# Reshaping a nanobody interface on an SCP2 domain

A surface that mixes greasy and charged side chains asks two things of a binder: it must shield the nonpolar groups from water, and it must offer partners to the polar groups it covers along the way. This site on an SCP2 domain-containing protein posed that problem, with leucine, methionine and phenylalanine on its helices lying near acids, lysines, histidines and exposed loop backbone.

Target sequence: MATIEECRAALEKLSDNMQHAEGDVRTAAALDRSVSCHITDLDVTFAGRLQGGRIHVHDTIQGPPSEKAQIRLAMTGDDLVALVGGELHFAKAWGSGRVKLHAGVRDLLVLRKLL

Starting nanobody: QVQLQESGGGLVQAGGSLRLSCAASGSTFSSNAVGWYRQAPGKEREFVAGIDTLGNTYYADSVKGRFTISRDNAKNTVYLQMNSLKPEDTAVYYCAVLRRLFGRIISISTSSVEYWGQGTQVTVSS

Predicted starting complex, target first:
Amino acid sequence: MATIEECRAALEKLSDNMQHAEGDVRTAAALDRSVSCHITDLDVTFAGRLQGGRIHVHDTIQGPPSEKAQIRLAMTGDDLVALVGGELHFAKAWGSGRVKLHAGVRDLLVLRKLL
Amino acid sequence: QVQLQESGGGLVQAGGSLRLSCAASGSTFSSNAVGWYRQAPGKEREFVAGIDTLGNTYYADSVKGRFTISRDNAKNTVYLQMNSLKPEDTAVYYCAVLRRLFGRIISISTSSVEYWGQGTQVTVSS
Repeated sequence: MATIEECRAALEKLSDNMQHAEGDVRTAAALDRSVSCHITDLDVTFAGRLQGGRIHVHDTIQGPPSEKAQIRLAMTGDDLVALVGGELHFAKAWGSGRVKLHAGVRDLLVLRKLL
Repeated sequence: QVQLQESGGGLVQAGGSLRLSCAASGSTFSSNAVGWYRQAPGKEREFVAGIDTLGNTYYADSVKGRFTISRDNAKNTVYLQMNSLKPEDTAVYYCAVLRRLFGRIISISTSSVEYWGQGTQVTVSS
């Protein structure tokens, strides 16, 4: 079972990888948006901002998101770690309901290039 | 921590074939994007081929149609099959773990490589 610290480390790894992005992936990483990731089995939300090709986590909140971020994710801690590690395919997890993703239509079009 | 070991290098005549292997230890290779790079004397290290965690393959134009990258997750090994070798293919070949986002390779720049192998010499005589 992933811990809060393992989830935080996964988000840091994701942010580090995004800084190396090129081409179409770089375009998605260059978005400037509020983000949240609700870890459903721990019932904790990481709230932050995607900006400058980095994810800046500015709050860790008990329970679901308190504000409606522009990009909203929900998944278990183990699924977050697996997605960042490349062991879980995002499109399959999203289609099956394992991972929830909510974003504006234009943002989804940009994000789909990663999927 | 991942450790990479290349093998299969050697001397071969032009038109010949070699198969390079890259074995990993210390973590599950199936969750890593892997690339092959090469460095000829006096040149910068350059991308040759890559395979991501989704099974997509990538090739430099100079090797397309001649080289094939593949992986065997049960053996924790990535292969580079090199056919129709030319003297210009002479180089030290390096296996590398590449950065990925959602399983896809996001950069082939050498500065983006997470881990390098030690290299294996390939020499193609005319």

All structures were computed, as was every verdict on whether a mutation strengthened, weakened or preserved binding; nothing was measured. Residues are numbered sequentially along each chain, not by an antibody scheme. Each mutant was made from the best design so far, called the incumbent.

## The polar and hydrophobic contacts of CDR3

The binder mutations R99E+S112Y had a strongly negative predicted effect. In the starting model, R99 formed a salt bridge with target D16 and hydrogen bonds to target N17 and H20, while S112 also bonded to that histidine. The mutant could not be placed reliably on the target. An acid facing an aspartate and a bulky ring replacing a serine were both plausible causes.

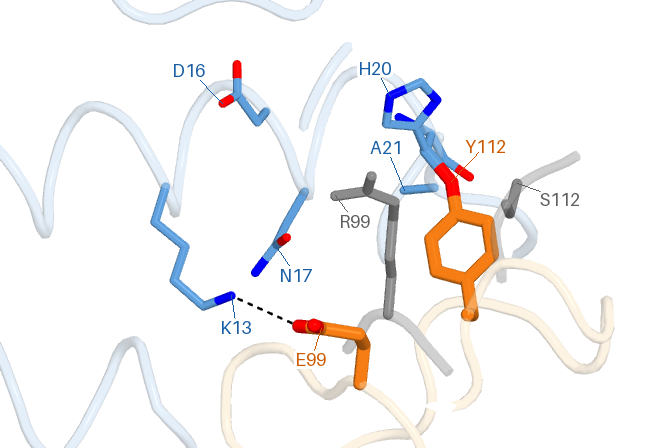
R99E+S112Y near target K13, D16, N17 and H20, with old side chains in gray, new ones in orange and target residues in blue. Only one of the repeated predictions is pictured each time, with dashes for its possible hydrogen bonds; only those that persist from model to model count as bonds in the text.

With L101T+F102I, predicted affinity decreased sharply. Binder L101 had rested against target L14, M18 and L114, and binder F102 against target F90 and L114. No trustworthy pose emerged, but a polar threonine and the loss of an aromatic ring would both be expected to cover this hydrophobic patch less well.

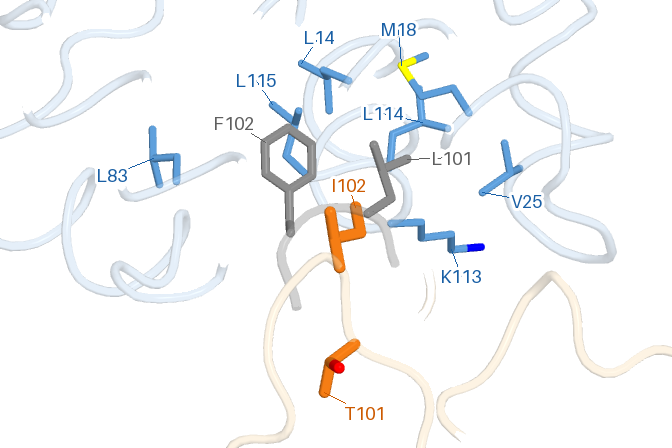
L101T+F102I among target L14, M18, L83 and L114.

## CDR2 and the neighbouring stretch of CDR3

L54Y was superior by the score and became the incumbent. Like the leucine, the tyrosine lay against target H89, and an aromatic ring may suit that flat imidazole better. Elsewhere, binder R100 gained a hydrogen bond to the backbone of target V84 and contact with target G85, while binder S31 lost its packing against target E87.

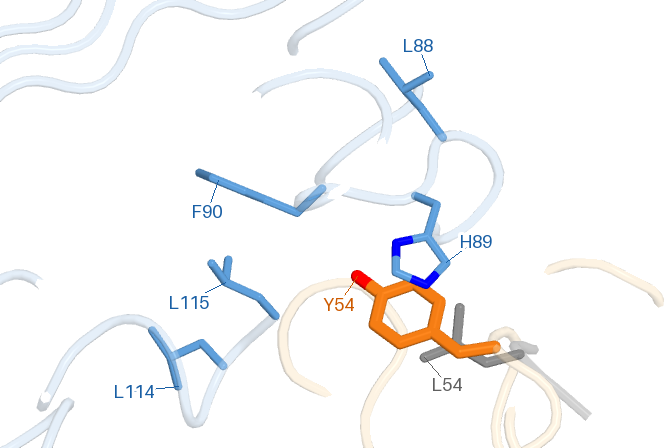
L54Y beside target L88, H89, F90 and L115.

Y54A+R99L proved far inferior by the score. It removed the ring that met target H89, along with the arginine that bonded to target N17 and leaned on target H20. The model gave no dependable complex, and the damage could not be divided between the two mutations.

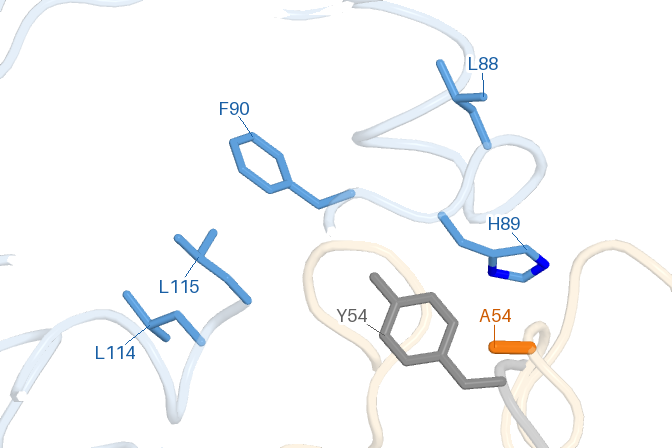
Y54A with target L88, H89 and F90.

R100I+L101I left predicted affinity about the same, and the incumbent stayed. Binder position 100 gave up its hydrogen bonds to the backbone of target V84 and G85 but kept the one to target N17, which came from its own main chain. Binder I101 retained the leucine's hydrophobic partners and also reached target N17. The arginine's bonds appeared dispensable, or else their loss was offset.

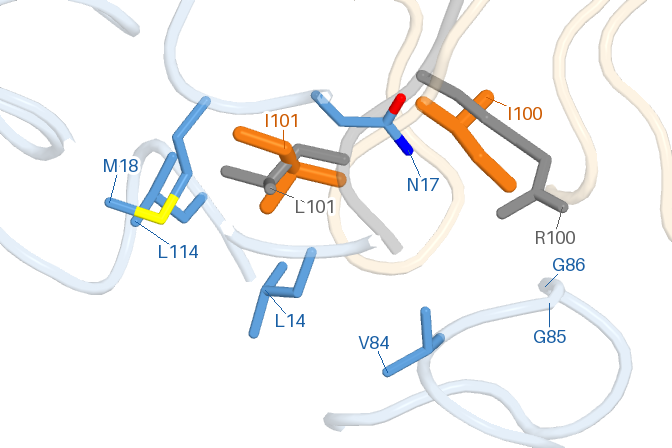
R100I+L101I near target L14, N17, M18, V84 and G85.

For Y54D+R100I, the predicted effect was negative. Binder D54 still touched target H89 and even hydrogen-bonded to it, I100 again kept only its main-chain bond, and F102 lost contact with target L14. Since R100I had just been tolerated in another pairing, suspicion fell on the aspartate. Stripping water from a carboxylate is costly, and a new hydrogen bond need not repay that cost.

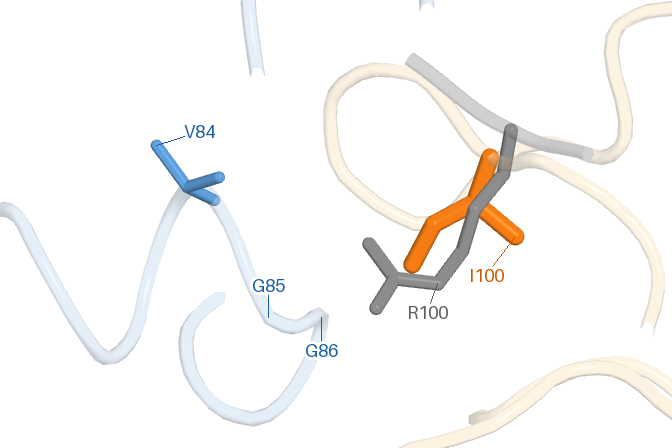
R100I beside target V84, G85 and G86.

## The C-terminal side of CDR3

S112N made no appreciable difference to predicted affinity and was not kept. Serine and asparagine alike only grazed target H20, so there was apparently little to gain or lose by exchanging one small polar group for another.

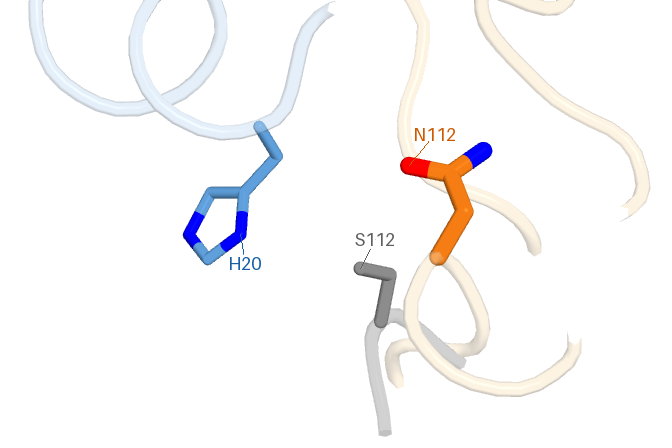
S112N next to target H20.

I106N+S112G also came out about level with the incumbent, which remained. Binder I106 had contacted target N17, H20, A21 and V25 and shared a backbone-to-backbone hydrogen bond with target E22. The asparagine kept target A21 and bonded to the backbone of target N17, while G112 made no lasting contact. The new bond, together with binder L101 reaching target V25, may have compensated for the losses.

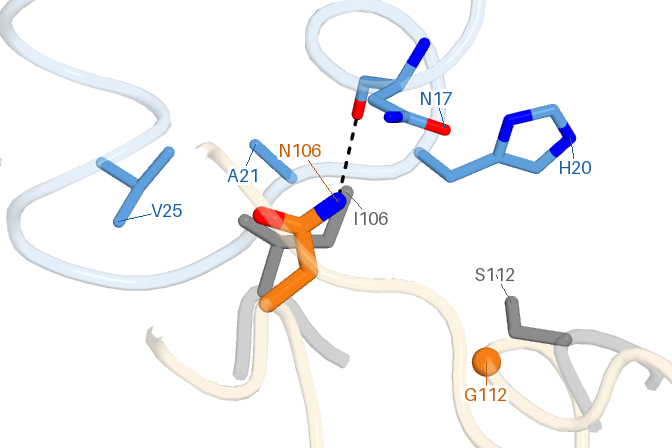
I106N+S112G with target N17, H20, A21 and V25.

## The aromatic contacts and the target's C-terminus

Predicted affinity decreased with Y54W+F102L. The tryptophan kept target H89, added target L115 and bonded to the backbone of target G86. However, where F102 had spanned target L14, L83, F90 and L114, the leucine reached only target F90. The thinner hydrophobic coverage was the likelier cause, although the tryptophan was never tested alone.

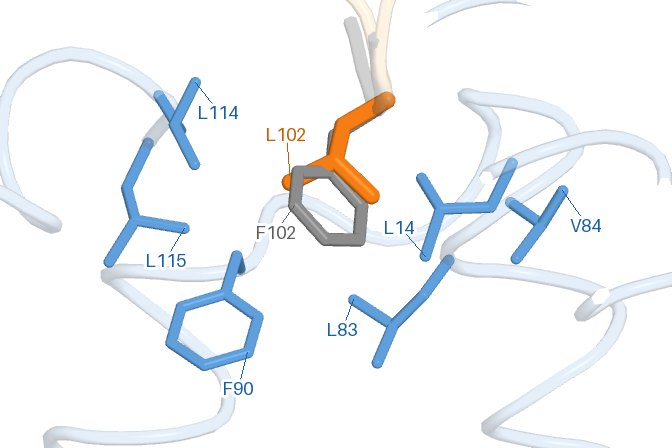
F102L among target L14, L83, F90 and L114.

R100T+F102S was inferior by the score. Binder S102 left the phenylalanine's partners for target L115, touching it and bonding to its backbone, and T100 kept just the main-chain bond to target N17. Binder L101 also lost target L14, and binder I106 lost target V25. Polar contacts gained here and elsewhere seemed a poor exchange for that nonpolar packing.

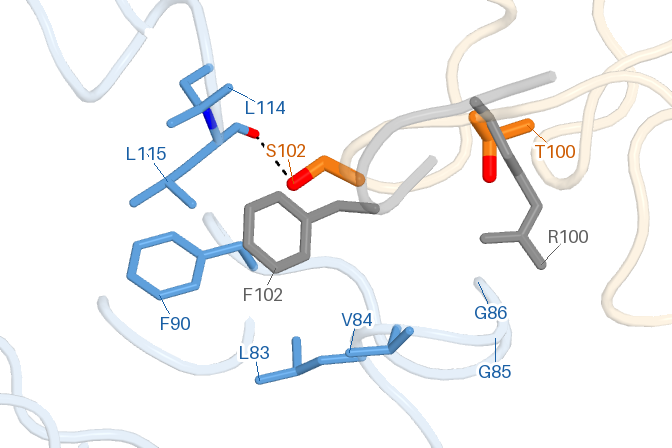
R100T+F102S near target L83, G85, F90, L114 and L115.

The predicted effect of I106R was roughly neutral, so it was not carried forward. The arginine preserved contact with target A21 and V25 and the backbone bond with target E22, and added hydrogen bonds to the backbone of target K113 and L114. Its aliphatic stem probably stood in for isoleucine. The extra bonds brought no net benefit, perhaps because water competed for the same groups.

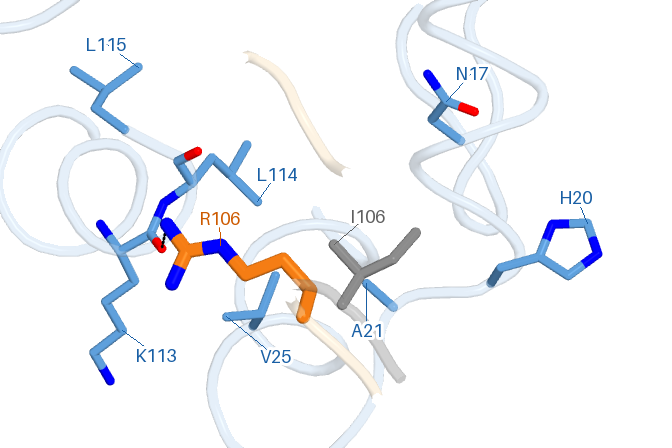
I106R with target A21, V25, K113 and L114.

## The hydrophobic patch and the acidic rim

L101I+S109R increased predicted affinity, and this mutant became the incumbent. Binder I101 met target L14, M18 and L114 just as the leucine had. Whereas S109 had only brushed target E22, R109 lay against it and formed a salt bridge, despite the nearby positive charge of target R26. Binder F102 also picked up target L115, and binder S112 bonded to target H20. The salt bridge was the most evident explanation, but neither mutation was isolated.

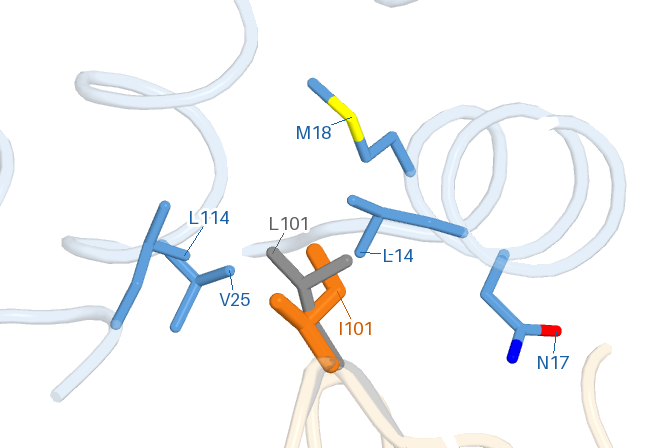
L101I among target L14, N17, M18, V25 and L114.

F102V+I106L brought a large decrease in predicted affinity. Binder F102 had covered target L14, L83, F90, L114 and L115, while I106 had lain along target N17, H20, A21 and V25. The mutant's placement was too uncertain to interpret. Valine was probably too short to replace the ring, in keeping with the other substitutions at 102, though the leucine may have contributed.

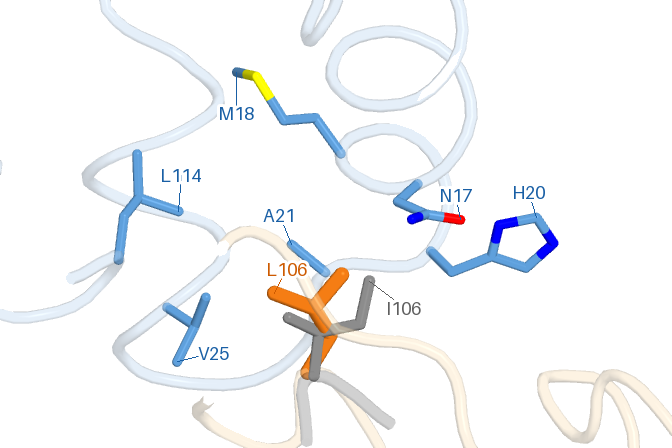
I106L beside target N17, H20, A21 and V25.

## CDR1 and CDR3 around the rim

S31G+I106V had a positive predicted effect and took over as incumbent. Binder S31 had made only glancing contact with target G85 and E87, whereas G31 bonded to that glutamate through its backbone, possibly helped by glycine's flexibility. Binder V106 let go of target N17 but held target H20, A21 and V25 and the backbone bond with target E22. Binder T53 and R104 lost hydrogen bonds, so the contacts only partly explained the gain.

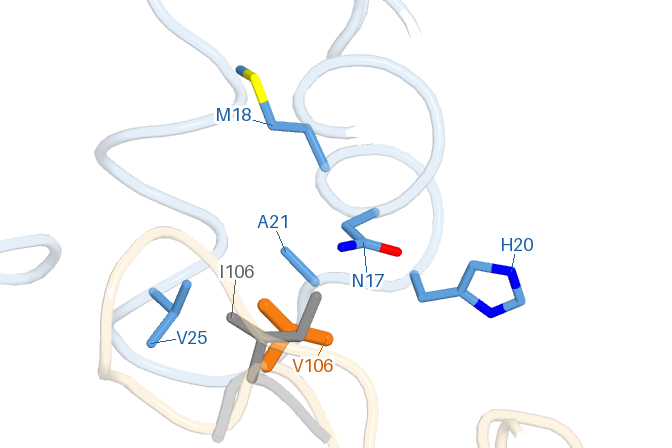
I106V beside target N17, H20, A21 and V25.

By the score, T28K+V106N was inferior. Binder T28 had skimmed target E87, and the lysine found no stable partner despite its complementary charge. Binder N106 kept only target V25, and R99 lost its hydrogen bonds to target N17 and H20. Asparagine had been tolerated at 106 earlier, when it made a substitute hydrogen bond. It made none here, which suggested a dependence on context, unless the lysine was responsible.

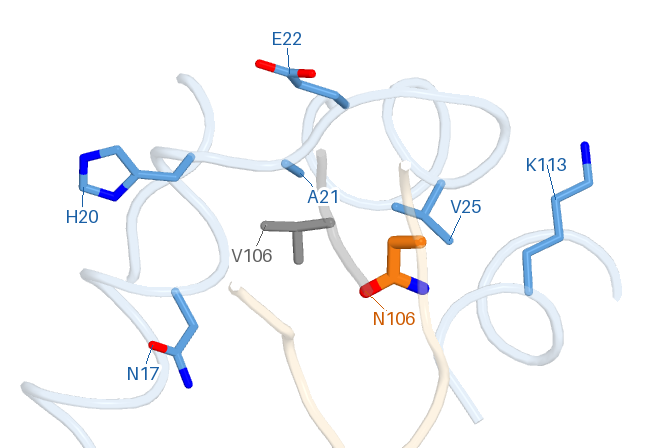
V106N with target H20, A21, E22 and V25.

Predicted affinity decreased steeply for I101L+R109G. In the incumbent, R109 made a salt bridge with target E22 and bonded to the backbone of target H20; glycine did neither. The leucine kept target L14, M18 and L114 but missed target N17 and V25, and binder S112 came away from target H20. Because leucine had served at 101 in earlier incumbents, the change from arginine to glycine was the more probable cause.

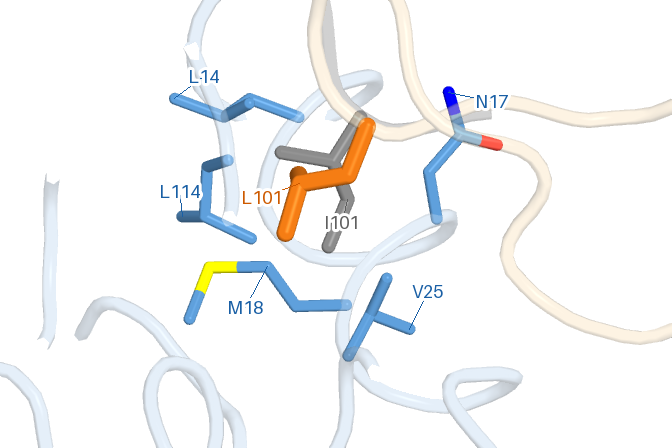
I101L among target L14, N17, M18, V25 and L114.

N32L+R100I was superior by the score and became the incumbent. Neither asparagine nor leucine at binder position 32 held a steady contact with the target. I100 once more kept the main-chain bond to target N17 and surrendered the bonds to target V84 and G85. Meanwhile, binder T28 settled against target E87 and binder T53 bonded to target H89. The mutated residues' own contacts did not explain the improvement, which may have come from a change in how the loops sat.

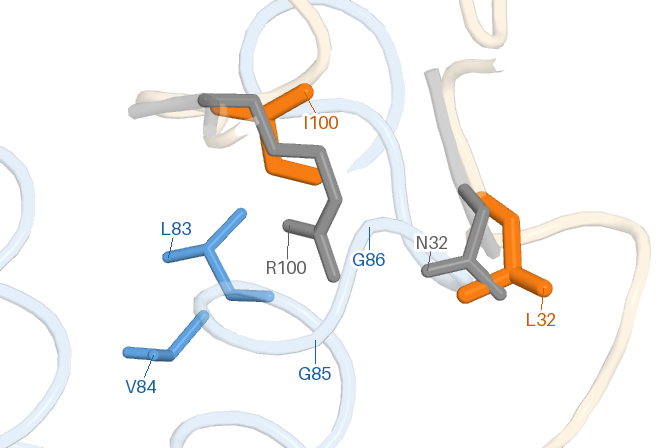
N32L+R100I with target L83, V84, G85 and G86.

## What this target wants from a binder

That mutant was the best design overall. It carried S31G+N32L+L54Y+R100I+L101I+I106V+S109R, was far superior to the starting nanobody by the score, and had a confidently predicted interface.

Final sequence: QVQLQESGGGLVQAGGSLRLSCAASGSTFSGLAVGWYRQAPGKEREFVAGIDTYGNTYYADSVKGRFTISRDNAKNTVYLQMNSLKPEDTAVYYCAVLRIIFGRIVSIRTSSVEYWGQGTQVTVSS

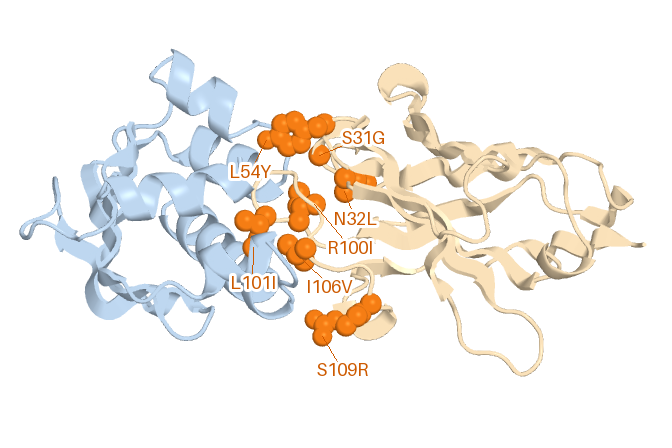
The whole final complex, with the target in pale blue, the binder in pale orange and side chains that differ from the start as orange spheres.

The predictions favor a hydrophobic centre in CDR3, with an aliphatic residue such as isoleucine at 101 against target L14, M18 and L114, and phenylalanine at 102 reaching target L83 and F90. In CDR2 they favor tyrosine at 54 against target H89, the only improvement traced to a single mutation.

Around that centre, they favor arginine at 99 for target N17 and H20, and arginine at 109 for target E22. A small residue at 112 suits target H20. Binder S107 bonded to target E22 and binder E114 paired with target K13, though neither was varied. Positions 100 and 106 bond through their main chains and allow more variety; the best design had isoleucine and valine there, with glycine at 31 and leucine at 32.

Although most of the evidence came from paired mutations, the predictions argue against replacing the ring at 102, removing the arginine at 99 or 109, making 101 polar, putting a bulky ring at 112, or making 54 small or acidic. They also discourage trading packing at the hydrophobic centre for extra hydrogen bonds at its edge.